Student: The target is a sigma-70 family RNA polymerase sigma factor from Mucilaginibacter, possibly just one domain. Its site is mostly helical, mixing hydrophobic and polar side chains.

Target sequence: MNNTTNTLSVVKSLKDLSDRDLVLGLKSIEEESSVSRYQTEFYRRFAPYIFKVASQNCQVYPGGDALARDLTQETFIRAFAAIDNFTIIVGEDAVFKKLIKAWLGKIANRHFLKLYALRKNEDAETECTEAQEPSYDVFDTLFEPPPEEQPSMYVKLLREAMARLKEIDQHIVNSYAAEGCLESTRHISDSTMHLLCETYKTTSENIRKRKNRALQKIREHCFKN

Starting minibinder, 88 residues: MFRGFFDDFDDDDDDEDGYSIRKRLMTIFIMYYLYLNLDSDDVNSEKRKDFKPALKQEVEKLEEVVKDSDNEKVKEILKEMLEEVEKR

How is each mutant judged?

Tutor: Against the current lead, initially the starting design. All structures and binding outcomes here are computed predictions, not measurements.

Student: What does D to P at position 15 do? That binder loop aspartate only grazes target K52.

Tutor: Predicted affinity is about the same. Proline finds no steady partner, and the original contact probably contributes little.

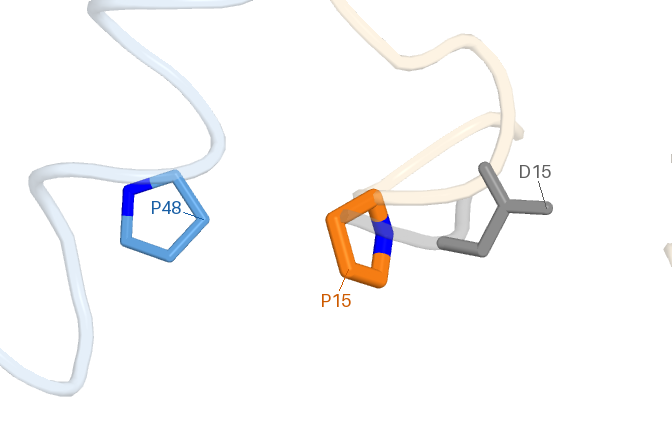
D to P at position 15 near target P48, with the old side chain gray, the new orange and target residues blue. These views use one predicted model apiece and draw its polar contacts as dashes; some don't hold up in repeat predictions, and the text doesn't count them.

Student: Take I to L at position 30, D to Y at 50 and F to M at 51. In binder helix 2, I30 meets target L158, V173, A177 and L182. In helix 3, D50 and F51 touch target Y154, with F51 also reaching target F223.

Tutor: Predicted affinity decreases sharply. No reliable pose emerges, so the new contacts are unknown. Disrupted hydrophobic packing is plausible, but no single substitution can be blamed.

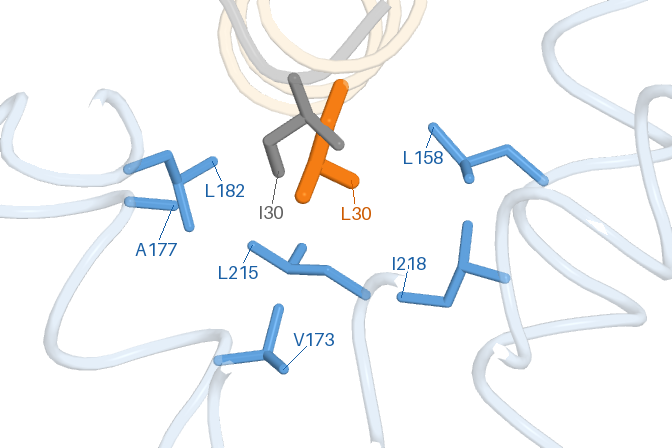
I to L at position 30, with target L158, V173, A177 and L182.

Student: And E to Q at position 58, where helix 3 rests against target V155?

Tutor: There is a large decrease in predicted affinity. Glutamine still touches V155, but the pose shifts: binder F5 loses target N57 and L71, and binder F6 loses V53. The charge may matter, though the local contacts don't explain how.

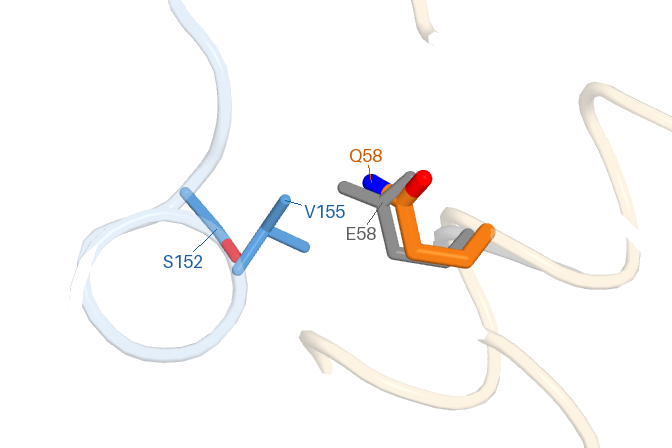
E to Q at position 58, with target S152 and V155.

Student: What about T to E at position 27? This helix 2 threonine brushes target V155 and L158.

Tutor: Predicted affinity increases, making this mutant the current lead. Glutamate lies against target L158 and forms a salt bridge with R159. Its longer side chain probably supplies packing while carrying a negative charge to the arginine.

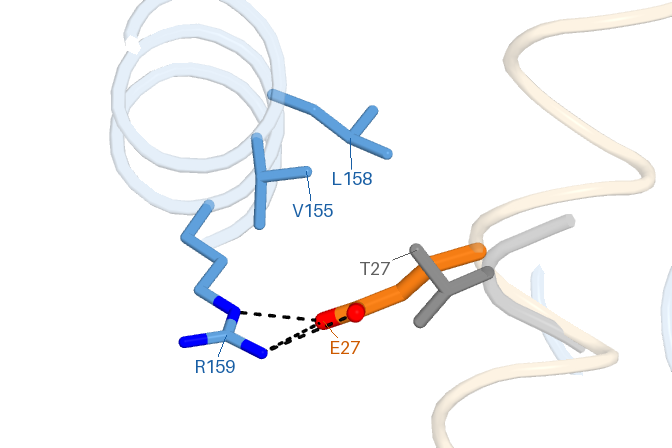
T to E at position 27, with target V155, L158 and R159.

Student: In this lead, binder D15 has a salt bridge and a backbone hydrogen bond with target K52. How does D to P at position 15 fare here?

Tutor: Predicted affinity holds roughly level, so aspartate stays. Proline gives up those interactions, suggesting they are worth little, as is common for polar pairs competing with water.

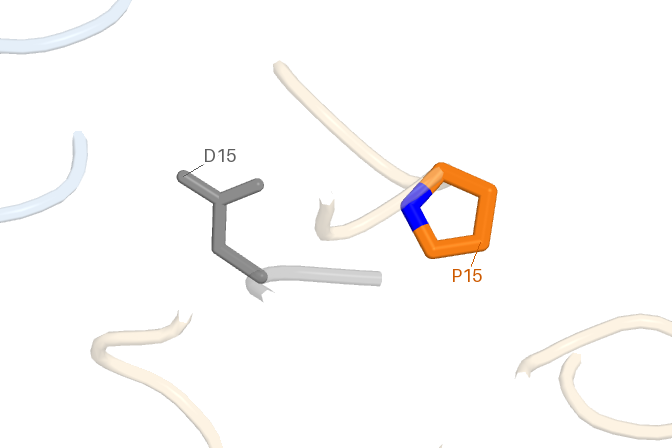
D to P at position 15, with no target residue close enough to draw.

Student: Consider E to Q at position 16, S to R at 20 and K to I at 47. Loop residue E16 has no steady partner, S20 in helix 2 touches target P146, and K47 in helix 3 touches target F223.

Tutor: Together they increase predicted affinity, and all three enter the current lead. Q16 remains free, while R20 and I47 keep the same partners. Isoleucine may suit the aromatic ring better than charged lysine does, but its contribution isn't isolated.

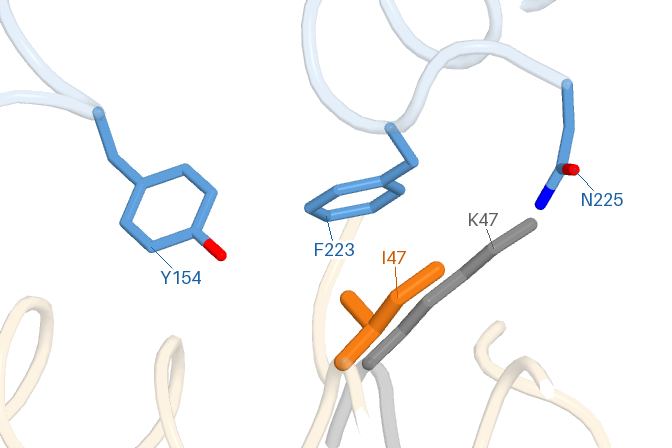
K to I at position 47, with target Y154, F223 and N225.

Student: What happens with D to S at position 12, a loop residue without lasting target contact?

Tutor: Predicted affinity hardly moves, and the lead stands. Serine only skims target K52, probably too lightly to matter.

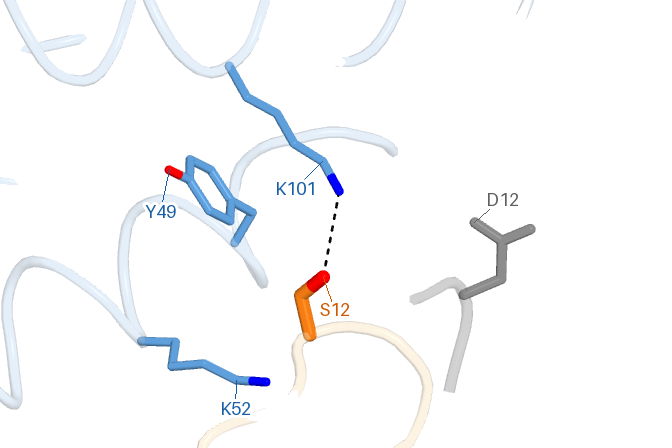
D to S at position 12, with target Y49, K52 and K101.

Student: And F to R at position 51, replacing the ring that sits against target Y154 and F223?

Tutor: That decreases predicted affinity. Arginine keeps both neighbors and adds a hydrogen bond to the backbone of target C222. The likely lesson is that an extra polar bond doesn't make up for losing a hydrophobic ring among aromatics.

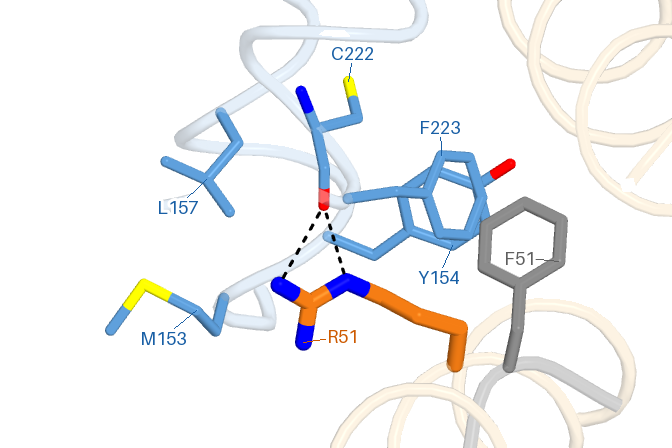
F to R at position 51, with target Y154, C222 and F223.

Student: What does D to P at position 15 do in the current lead, where the aspartate only brushes target K52?

Tutor: Again, predicted affinity is essentially unchanged, and D15 remains. Proline now rests on target P48, but that contact seems to bring no net benefit.

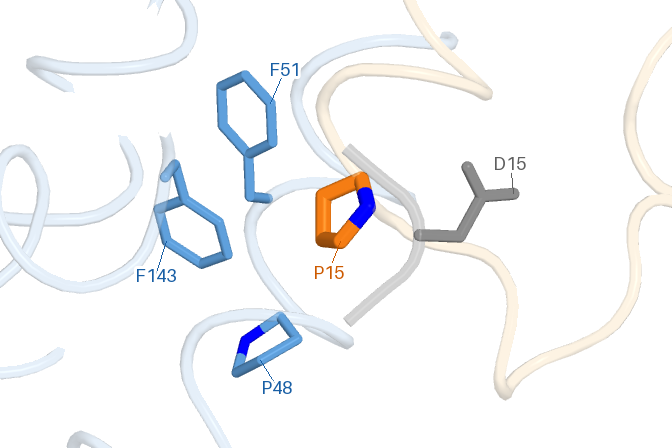
D to P at position 15, with target P48, F51 and F143.

Student: How about F to H at position 29, L to V at 34 and F to L at 51? In helix 2, F29 touches target A177 and G180, and L34 touches target I218, R219 and F223. Binder F51 has its usual aromatic partners.

Tutor: Predicted affinity decreases steeply. Histidine moves to target L182, valine loses target I218, and leucine retains Y154 and F223. Smaller side chains may fit this surface less well, though their effects can't be separated.

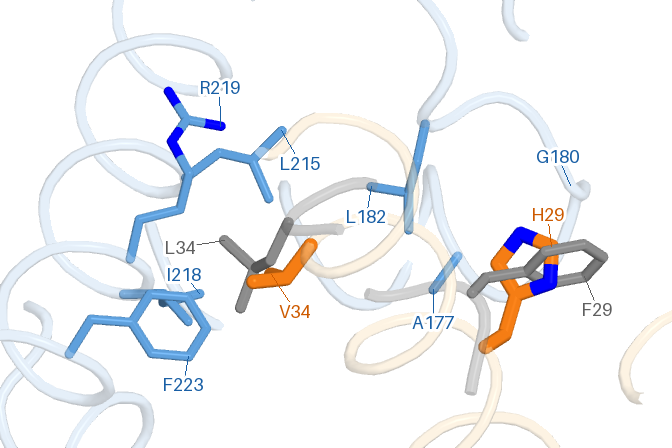
L to V at position 34 and F to H at 29, with target A177, G180, L182, I218, R219 and F223.

Student: Take M to L at position 31, Y to L at 35 and D to E at 42. In helix 2, M31 grazes target Y154, V155 and L158. Neither Y35 in that helix nor D42 in helix 3 has a steady target partner.

Tutor: Predicted affinity stays about level, so none is kept. L31 settles against target L158, while the other two remain unengaged. Elsewhere, binder R24 gains a salt bridge with target E148, and binder E58 a hydrogen bond to the backbone of target S152. Extra contacts evidently don't guarantee a gain.

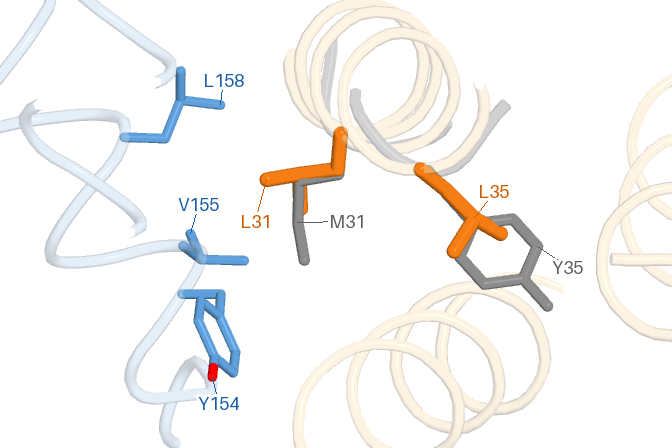
M to L at position 31 and Y to L at 35, with target Y154, V155 and L158.

Student: What about F to E at position 2, D to T at 13 and F to L at 51? In the binder's loops, F2 touches target N109 and D13 has no regular partner. Binder F51 sits against target Y154 and F223.

Tutor: This mutant decreases predicted affinity. E2 loses its contact, T13 skims target K52, and L51 keeps both partners, while binder L34 loses target I218. Every mutant so far lacking the ring at 51 has fared worse, which suggests it matters, though the other substitutions could contribute here.

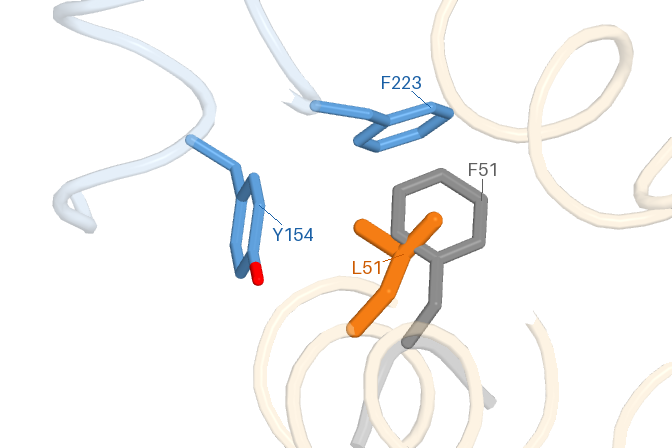
F to L at position 51, with target Y154 and F223.

Student: And A to D at position 54? This helix 3 alanine lies against target Y154.

Tutor: There is no appreciable change in predicted affinity, so alanine stays. Aspartate packs against target S152 and Y154, hydrogen bonding to the serine and to the tyrosine's backbone. Those bonds may only repay the cost of stripping water from its charge.

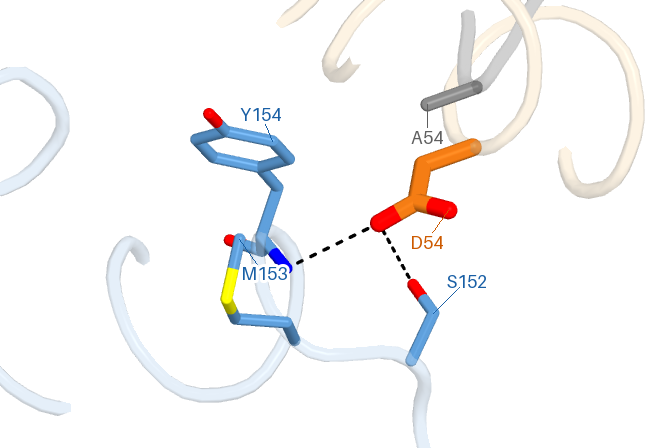
A to D at position 54, with target S152, M153 and Y154.

Student: Consider F to S at position 6, D to E at 13 and R to K at 24. In helix 1, F6 meets target I50, V53, G105, A108 and N109. Binder D13 is unengaged, and R24 in helix 2 sits near target R159, another positive charge.

Tutor: Predicted affinity comes out much the same, and the lead is retained. S6 and E13 have no steady partners, and K24 keeps the like-charge pairing. Binder F5 leaves target N57 and takes up V53 and A108, perhaps compensating for the missing ring.

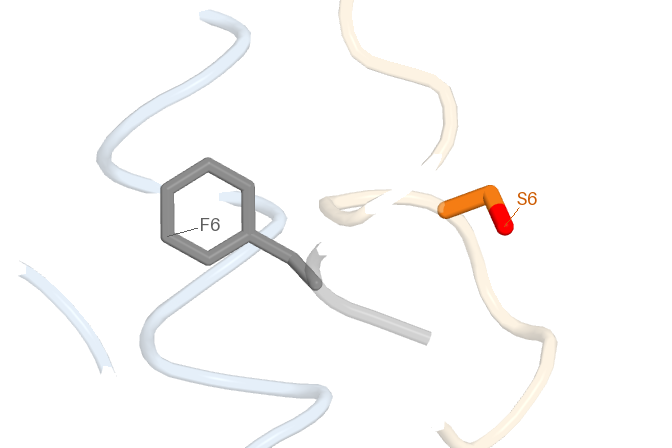
F to S at position 6, with no target residue close enough to draw.

Student: How about R to F at position 20, M to F at 31 and L to Y at 34, all in helix 2? R20 touches target P146, M31 brushes target Y154, V155 and L158, and L34 meets target I218, R219 and F223.

Tutor: Predicted affinity decreases greatly. Yet F20 adds target P145, F31 engages its neighbors more fully, and Y34 adds packing against target L215 and a hydrogen bond to its backbone. The contacts don't explain the loss. The rings may crowd the interface, but no one substitution is isolated.

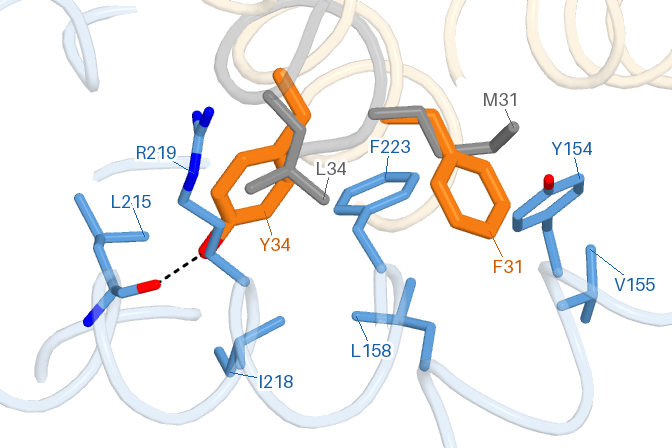
L to Y at position 34 and M to F at 31, with target Y154, V155, L158, L215, I218, R219 and F223.

Student: What happens with Q to R at position 16, a loop residue with no lasting target contact?

Tutor: Predicted affinity barely changes, and glutamine stays. Arginine finds no steady partner either, which probably explains why its charge matters so little.

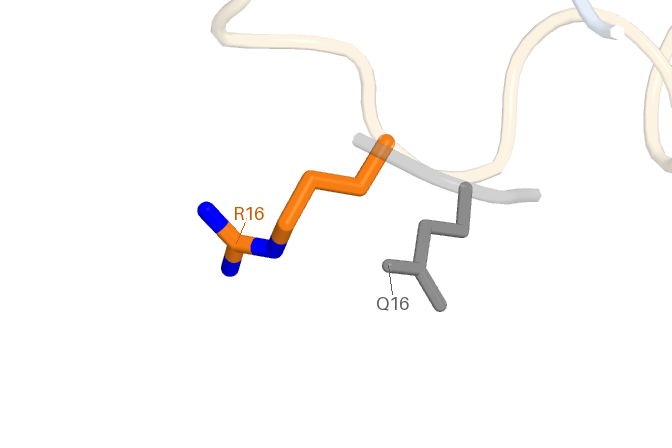
Q to R at position 16, with no target residue close enough to draw.

Student: Which design comes out best overall?

Tutor: The current lead, carrying E to Q at position 16, S to R at 20, T to E at 27 and K to I at 47. Its predicted affinity is far above the starting design's, and its interface is modelled with confidence.

Final sequence: MFRGFFDDFDDDDDDQDGYRIRKRLMEIFIMYYLYLNLDSDDVNSEIRKDFKPALKQEVEKLEEVVKDSDNEKVKEILKEMLEEVEKR

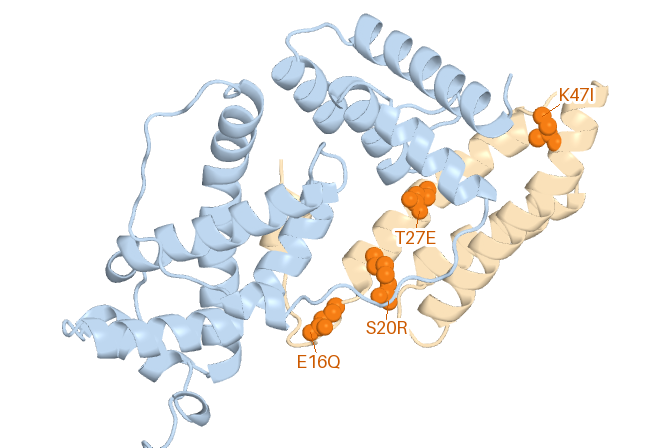
The final complex, with the target pale blue, the binder pale orange and the substituted side chains as orange spheres.

Student: So what does this target want from a binder?

Tutor: The predictions favor a hydrophobic face on helix 2, with M26 and F29 near target A177, I30 among target L158, V173 and L182, and Y33 and L34 reaching target L215, I218 and F223. On helix 3, they favor an aromatic ring at 51 against target Y154 and F223, and possibly a nonpolar side chain at 47. Two glutamates have support from single substitutions: binder E27, paired with target R159, and binder E58, beside target V155.

Loop positions 12, 15 and 16 tolerate the substitutions tried. The predictions argue against neutralizing position 58 or removing the ring at 51. Less certainly, since those substitutions come in groups, they discourage reshaping position 30 or making position 34 smaller or bulkier than leucine.